# Side-chain replacements in a minibinder against an archaeal PIN domain protein

The surface this 79-residue minibinder covered on its target, a PIN domain-containing protein from Archaea, was mostly helical, mixing aromatic and aliphatic side chains with many lysines and arginines. Binding was never measured, so every structure and outcome here is a computational prediction.

Target sequence: MMFFVDATIFIKWVSASPKALSFEAALSGYVLYKISRGTPALTTTLVKDEVMIWLSRYRASKLEQFLKSLKALASLKIVAPLQKHEEEAVKMYGKYPLGISDLINLSVMKSYNIKVIYSTDKGFDSVPWVKRIFKELAQEGEFTEFLSMLKDKGVKFSFIYKK

Starting binder: MITKKQKFIADLVFVLVFLKPFDKETLDKLIEVVRKNKEFDEEYINELIELIEKIKNTKGKEKEEALDKLMDKLLDVFD

This is the structural model for those sequences.
């Protein structure tokens, strides 16, 4: 089952503090870790561009690193939206607490029959056919493995995780 | 299908490239993790360790250049 990943996941991870990793940053990194381990995922060039624009303004030193590091996300497919997706998004504009870029991504998701999104944006909860996953990730056993991997390599957390 | 080599390198990318936790304790732990790896030949392992040590022991432009070289070497495994 393929999932969509939006910009909030990437931005939360690339903006993380290396000295005190927050719980939400850890969950975001875990999404990317699942993809690096073979979980099939889709995103769009619109998402990638949004992340690169954010990095260029706030974390420019990570810009090239982000783009190159996408190679490590082995099962991530990145597709470009078509004009038909933009046209569909315009028809939805104003119906949900979501911006035009998010609506374009929803149209792409529909084209690929993808109903599940990894995102911190609660605005997706308003879309009846979409299931947003974020906090539920904390209950996965593999999340514990991801945290252990980070801890073994010296990463420090700003939170207490109970199994 | 992701290989054991690719899994090991992806984990290093998460820590070294994304998080950049460049305190001495973390870098020493990463050196030990790399030194114990059995999936790569000794030459590759020694090159990674040399670059991580350079990141640990230098500042400014020299540190940035070492990080760039390390990132390229790690990411080559996915080509």
């Amino acid at each position: 089952m393929m999932f969509f990943v939006d910009a909030t996941i990437f931005i939360k991870w690339v903006s993380a503090s290396p000295k005190a990793l927050s719980f939400e940053a850890a969950l975001s990194g875990y999404v990317l870790y699942k993809i690096s381990r073979g979980t099939p995922a889709l995103t769009t060039t619109l998402v990638k561009d949004e992340v690169m624009i954010w990095l260029s303004r706030y974390r420019a030193s990570k810009l090239e690193q982000f783009l190159k590091s996408l190679k490590a996300l082995a099962s991530l497919k990145i597709v470009a939206p078509l004009q038909k997706h933009e046209e569909e998004a315009v028809k939805m504009y104003g119906k949900y607490p979501l911006g035009i870029s998010d609506l374009i991504n929803l149209s792409v998701m529909k084209s690929y029959n993808i109903k599940v999104i990894y995102s911190t944006d609660k605005g997706f909860d308003s879309v009846p056919w979409v299931k947003r996953i974020f906090k539920e990730l904390a209950q996965e056993g593999e999340f514990t493995e991801f945290l252990s991997m980070l801890k073994d390599k010296g990463v420090k957390f700003s939170f207490i995780y109970k199994k | 299908m992701i290989t054991k080599k690719q899994k090991f390198i992806a984990d290093l990318v998460f820590v070294l490239v994304f998080l950049k936790p460049f305190d001495k304790e973390t870098l020493d732990k990463l050196i030990e993790v790399v030194r114990k790896n059995k999936e790569f030949d000794e030459e590759y392992i020694n090159e990674l360790i040399e670059l991580i040590e350079k990141i640990k022991n230098t500042k400014g432009k020299e540190k940035e250049e070492a990080l760039d070289k390390l990132m390229d070497k790690l990411l080559d495994v996915f080509d």

Each design was compared with the parent sequence, meaning the best one up to that point. Target residues are labelled as such, and all others belong to the binder.

## 1. V15I+F18Y

V15I+F18Y was predicted to be deleterious. I15 still lay against target K153. Y18 kept target W13 and V14, reached target F66 and hydrogen-bonded to target S69. These contacts did not explain the setback, and the starting sequence was retained.

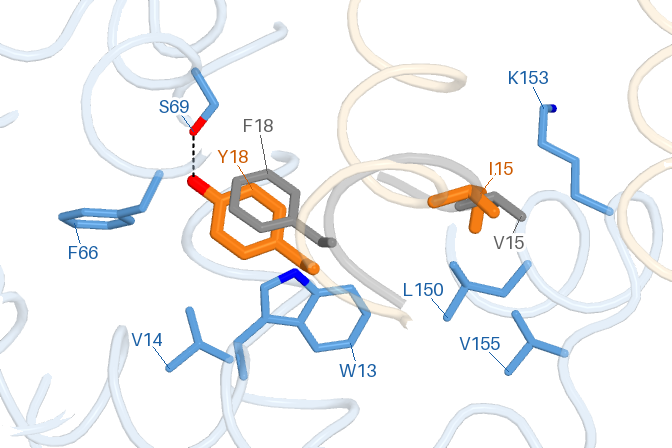
F18Y and V15I near target W13, F66, S69 and K153, with old side chains gray, new ones orange and target residues blue. Throughout, dashed lines are the polar contacts of just the one model drawn; some don't hold up in repeat predictions, and the text doesn't count them.

## 2. K7I+D11W

K7I+D11W was predicted to be strongly deleterious. In the parent sequence, both helix 1 residues met target R37, D11 through a salt bridge. The variant could not be placed reliably on the target. Losing that charge pair was a plausible cause.

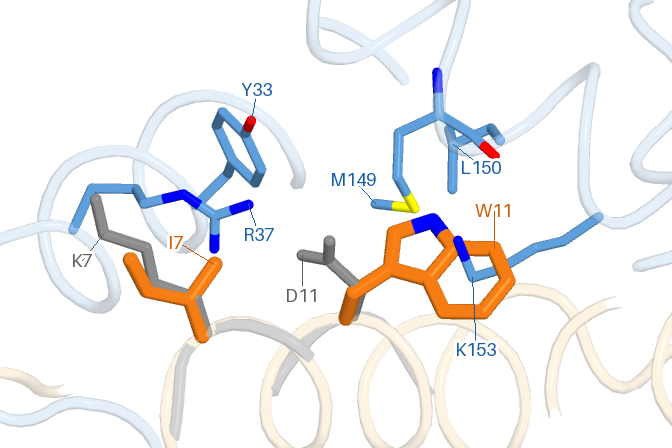
D11W and K7I laid onto the parent pose, near target Y33, R37 and M149.

## 3. D11M+F18G

The prediction for D11M+F18G was also strongly deleterious. M11 touched target Y33 and M149 but could not form the salt bridge. In the loop after helix 1, G18 kept a backbone hydrogen bond to target K62 while losing the ring's contacts with target W13, V14 and S69. Either loss could have been responsible.

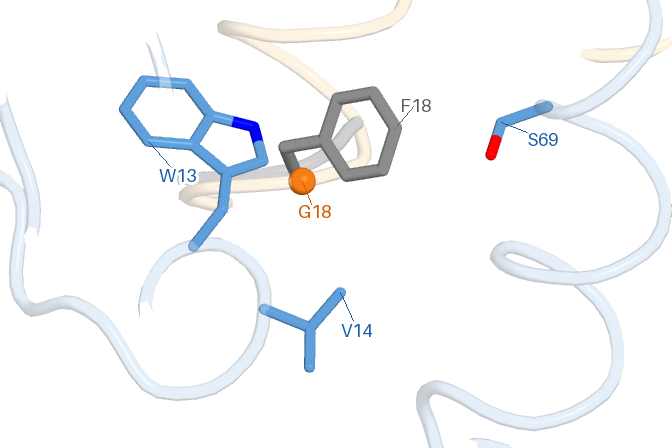
F18G beside target W13, V14 and S69.

## 4. F14L+E64D

F14L+E64D was predicted to be strongly beneficial and became the parent sequence. On helix 1, F14 had rested against target W13, L32, Y33 and S36. L14 kept target L32 and Y33 and made a backbone hydrogen bond to target W13. V13 also reached target A72, and the V17 backbone bonded to target K62.

Position 64, on helix 4, had no lasting target contact before or after. Leucine may therefore have let helix 1 settle better, although the two replacements were not separated.

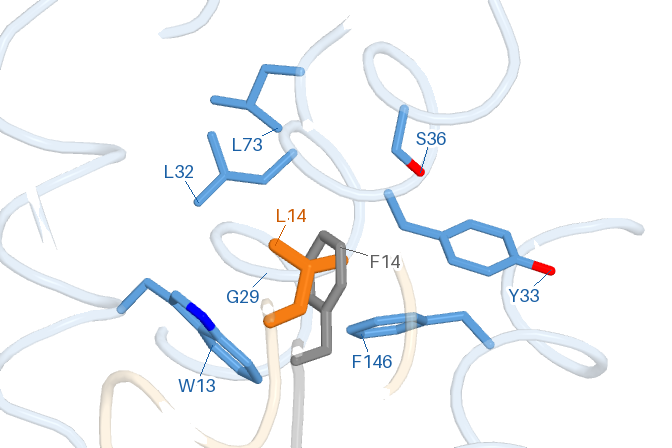
F14L among target W13, L32, Y33 and S36.

## 5. K20N+M71L

K20N+M71L came out neutral in the prediction and was not kept. Loop residue N20 leaned on target K62, which K20 had only grazed. On helix 4, L71 retained target Q65 and traded target S69 for K68, apparently an even exchange.

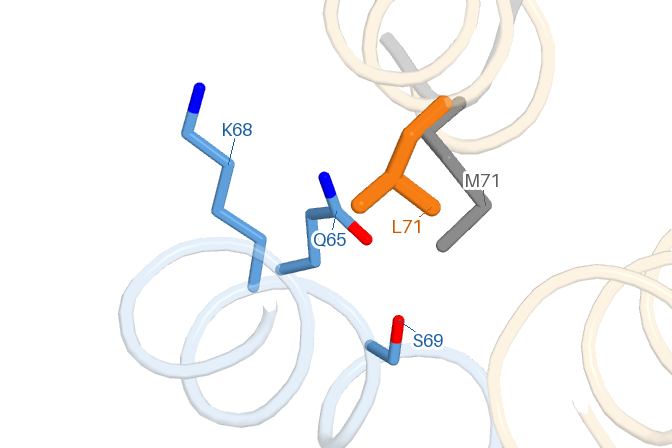
M71L beside target Q65, K68 and S69.

## 6. F18Q+L30K

A strongly deleterious effect was predicted for F18Q+L30K. F18 had covered target W13, A16 and P18, while L30 on helix 2 lay against target K153. No dependable binding mode emerged for the variant. Glutamine may have suited the nonpolar patch poorly, and K30 may have repelled the target lysine.

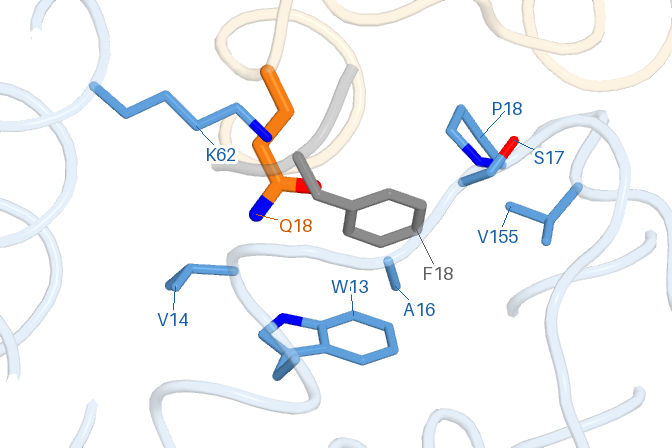
F18Q laid onto the parent pose, near target W13, A16 and P18.

## 7. K24D+K29E

Two charge reversals on helix 2, K24D+K29E, were predicted to be neutral. Position 24 stayed off the interface, and E29 only brushed target K153, where K29 had engaged target K153 and G154. D68 gained a salt bridge to target K68, while D23 lost target K19. Extra negative charge brought no net gain, even against this basic surface.

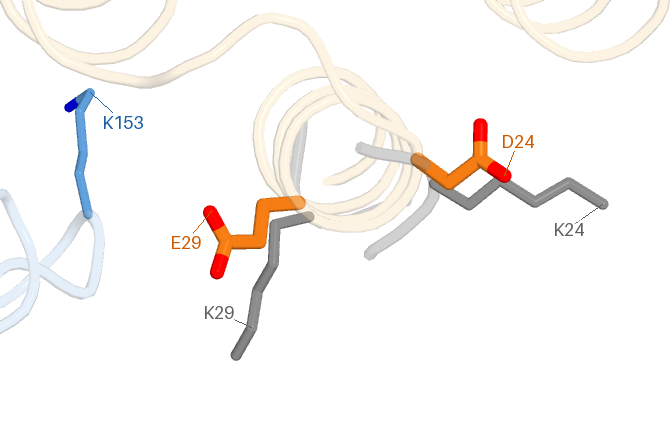
K29E and K24D with target K153, the old binder laid onto the new pose.

## 8. L14V+V15A

L14V+V15A was predicted to be strongly deleterious. V14 on the binder touched target W13 and kept its backbone bond, but no longer reached target L32 or Y33. A15 still met target K153, although L30 lost that contact. Shortening two neighbours probably left this face of helix 1 underfilled.

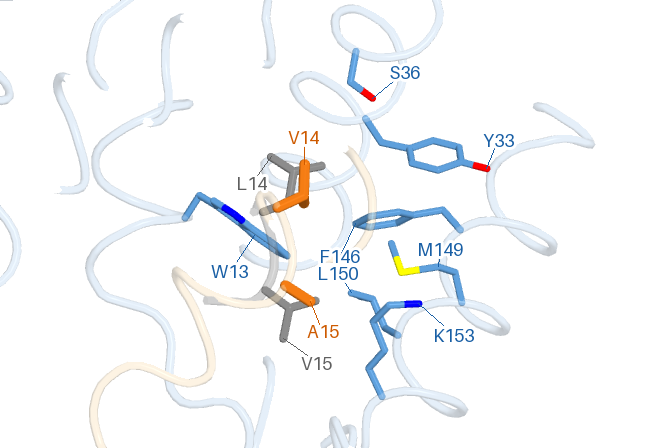
L14V and V15A near target W13, Y33 and K153.

## 9. A10Q+L30V

For A10Q+L30V, the predicted effect was deleterious. On helix 1, A10 had skimmed target S36 and A72, whereas Q10 hydrogen-bonded to both backbones. However, the shorter V30 hardly reached target K153, and F78 lost target K71. The lost packing may have outweighed the new bonds.

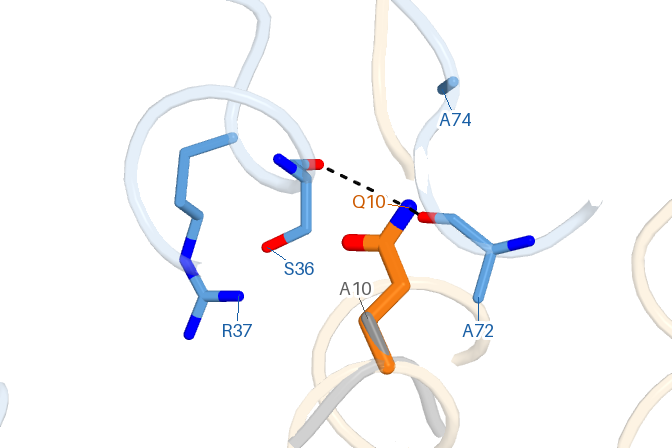
A10Q beside target S36, R37 and A72.

## 10. F18W+M71E

F18W+M71E was predicted to be neutral, leaving the parent sequence unchanged. The larger ring left target A16 and P18 and spread across target F10, W13, V14, L32, F66 and S69. Meanwhile E71 and V13 lost target S69, and V17 lost its backbone bond. Gains and losses may have cancelled.

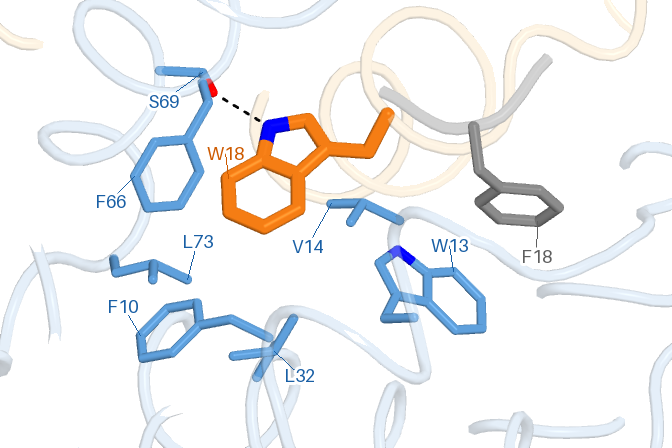
F18W among target F10, W13, L32, F66 and S69.

## 11. V15W+F78I

The pair V15W+F78I was computed to be strongly deleterious. W15 found no partner beyond target K153, while I78 on helix 4 kept target A72 but lost target K71. Crowding at position 15 or reduced coverage at 78 could have contributed, though the contacts hardly explained so large an effect.

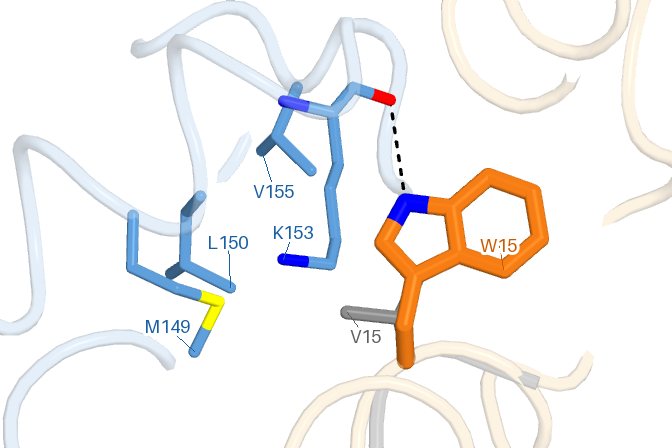
V15W near target M149, L150, K153 and V155.

## 12. K7Q+V17I

A neutral result was predicted for K7Q+V17I. Q7 stayed against target R37 without the like charge, but I2 lost its contact there. I17 met target Q65, giving up valine's contact with target V14 and its backbone bond to target K62. Neither replacement was carried forward.

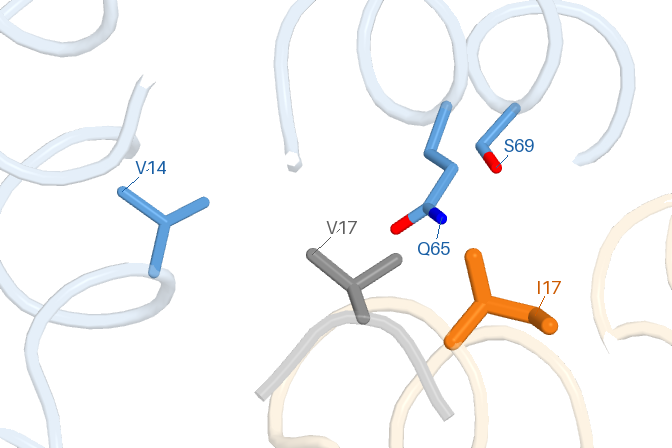
V17I near target V14, Q65 and S69.

## 13. K20A+D68N

K20A+D68N was likewise predicted to be neutral and was set aside. Position 20 remained in only marginal contact with target K62. On helix 4, N68 preserved the hydrogen bond to target Q65 and removed a negative charge near target E64, suggesting that this repulsion had cost little.

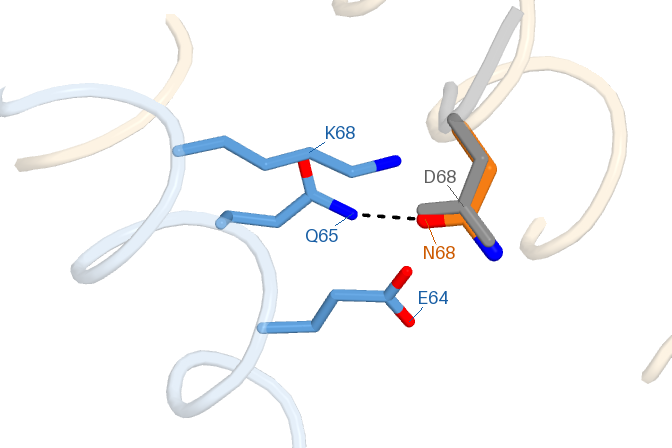
D68N beside target E64, Q65 and K68.

## 14. F18V+V33R

F18V+V33R was predicted to be neutral. V18 held target W13 and P18 but lost target A16 and the backbone bond. On helix 2, R33 exchanged packing against target K153 for a salt bridge and hydrogen bond with target D152. L14 also gained target W13 and F146, and V15 gained target M149, so the missing ring may have been compensated for.

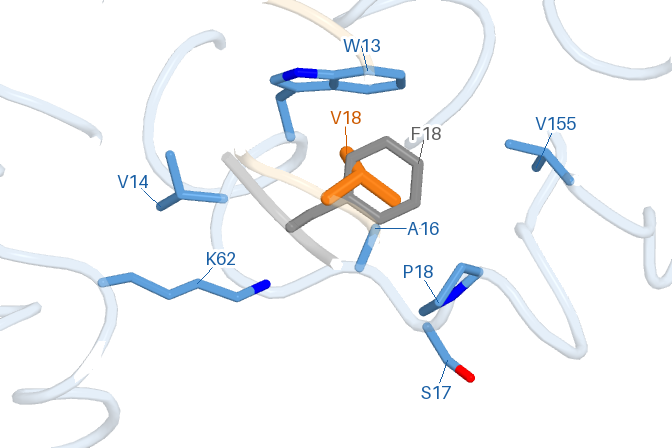
F18V near target W13, A16, P18 and K62.

## 15. K7F+I31L

With K7F+I31L, the prediction was again neutral. F7 lay against target R37 as lysine had, and position 31 on helix 2 made no persistent target contact. As in design 12, removing the positive charge at position 7 gave no evident advantage.

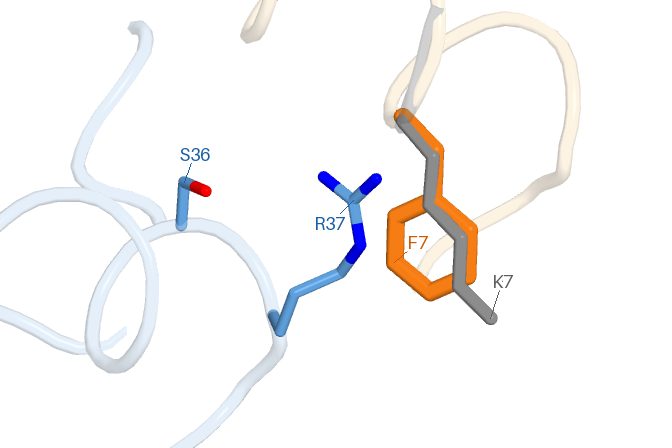
K7F beside target S36 and R37.

## 16. D11Y+F18M

D11Y+F18M was predicted to be strongly deleterious. Y11 contacted target Y33, M149 and K153 but gave up the salt bridge, and L12 lost target K153. M18 kept target W13 while shifting toward target F66 and S69. Every design lacking D11 fared much worse, which pointed to the salt bridge, although each carried a second replacement.

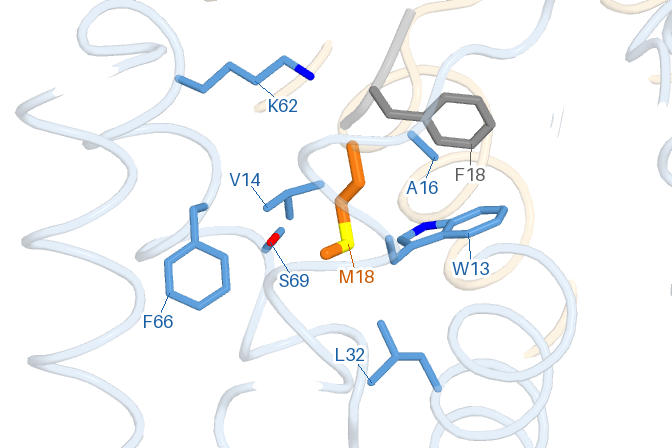
F18M among target W13, K62, F66 and S69.

## 17. V17M+D68N

V17M+D68N was predicted to be beneficial and became the parent sequence. At the end of helix 1, valine had packed only against target V14, whereas the longer, flexible methionine also reached target W13, L32, F66 and S69. L19 gained target V14 and W54, including a backbone-to-backbone hydrogen bond with the former, while L67 lost target Q65.

N68 still bonded to target Q65. Because D68N had been part of a neutral pair in design 13, methionine filling this largely hydrophobic pocket was the likelier explanation.

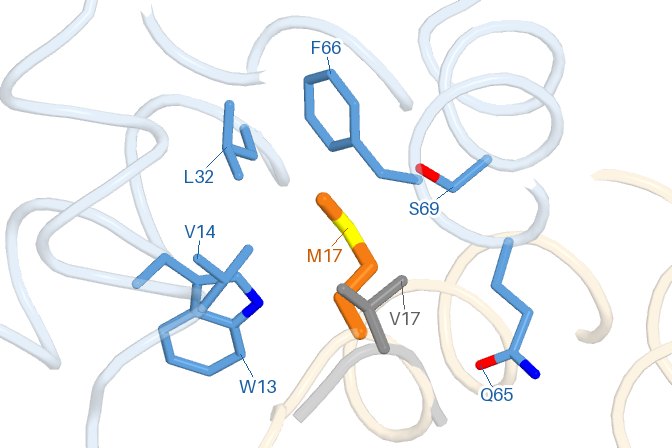
V17M among target W13, V14, L32, F66 and S69.

## 18. L14F+L67Y

L14F+L67Y was predicted to be strongly deleterious. Y67 on helix 4 made fuller contact with target Q65. F14 regained target S36 but lost the backbone bond to target W13. M17 also lost target W13, and V13 lost target S69 and A72. Together with design 4, this suggested that phenylalanine at position 14 disturbed the seating of helix 1.

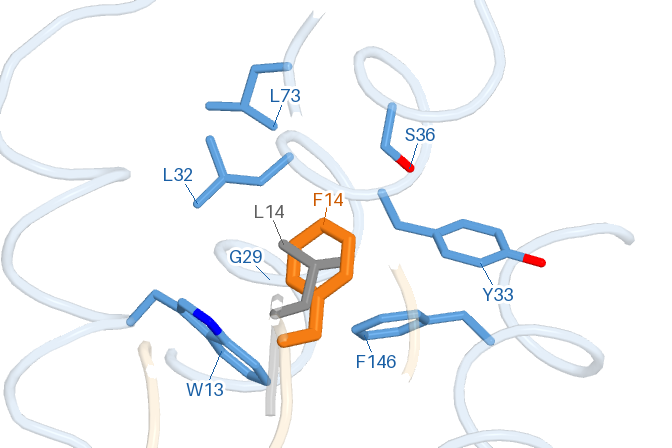
L14F among target W13, L32, Y33 and S36.

## The best design and what the target wants

Design 17, carrying F14L+V17M+E64D+D68N, was the best overall. Together these replacements were predicted to be strongly beneficial relative to the start, and the interface was modelled with confidence.

Final binder: MITKKQKFIADLVLVLMFLKPFDKETLDKLIEVVRKNKEFDEEYINELIELIEKIKNTKGKEKDEALNKLMDKLLDVFD

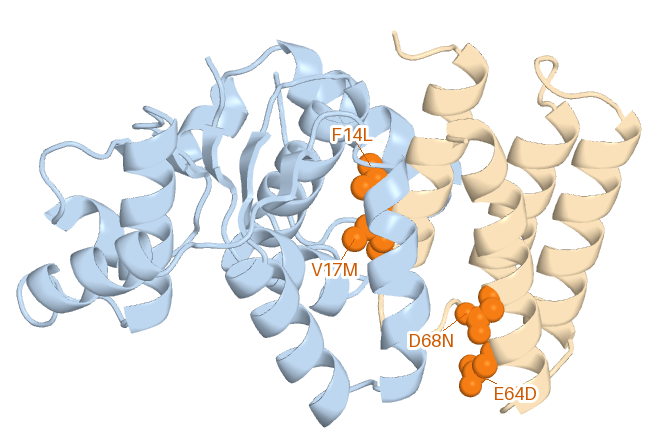
The final complex, with the target pale blue, the binder pale orange and side chains changed from the start as orange spheres.

The predictions favored a hydrophobic centre, with leucine at 14 against target L32 and Y33, methionine at 17 reaching target W13 and F66, and L19 against target V14 and W54. Phenylalanine at 18 covered target W13 and P18, though tryptophan and valine each appeared in a neutral pair.

Around that centre, they favored aspartate at 11 facing target R37, and valine at 15 and leucine at 30 along target K153. F78 lay against target K71 and A72. E25, D72 and D79 paired with target K156, K68 and K71 respectively, but were never varied. Positions 7, 20 and 71 appeared tolerant.

Although all the evidence came from paired replacements, the predictions argued against hydrophobic or aromatic residues at 11, phenylalanine or valine at 14, resizing 15, glycine or glutamine at 18, and a shorter or positive side chain at 30.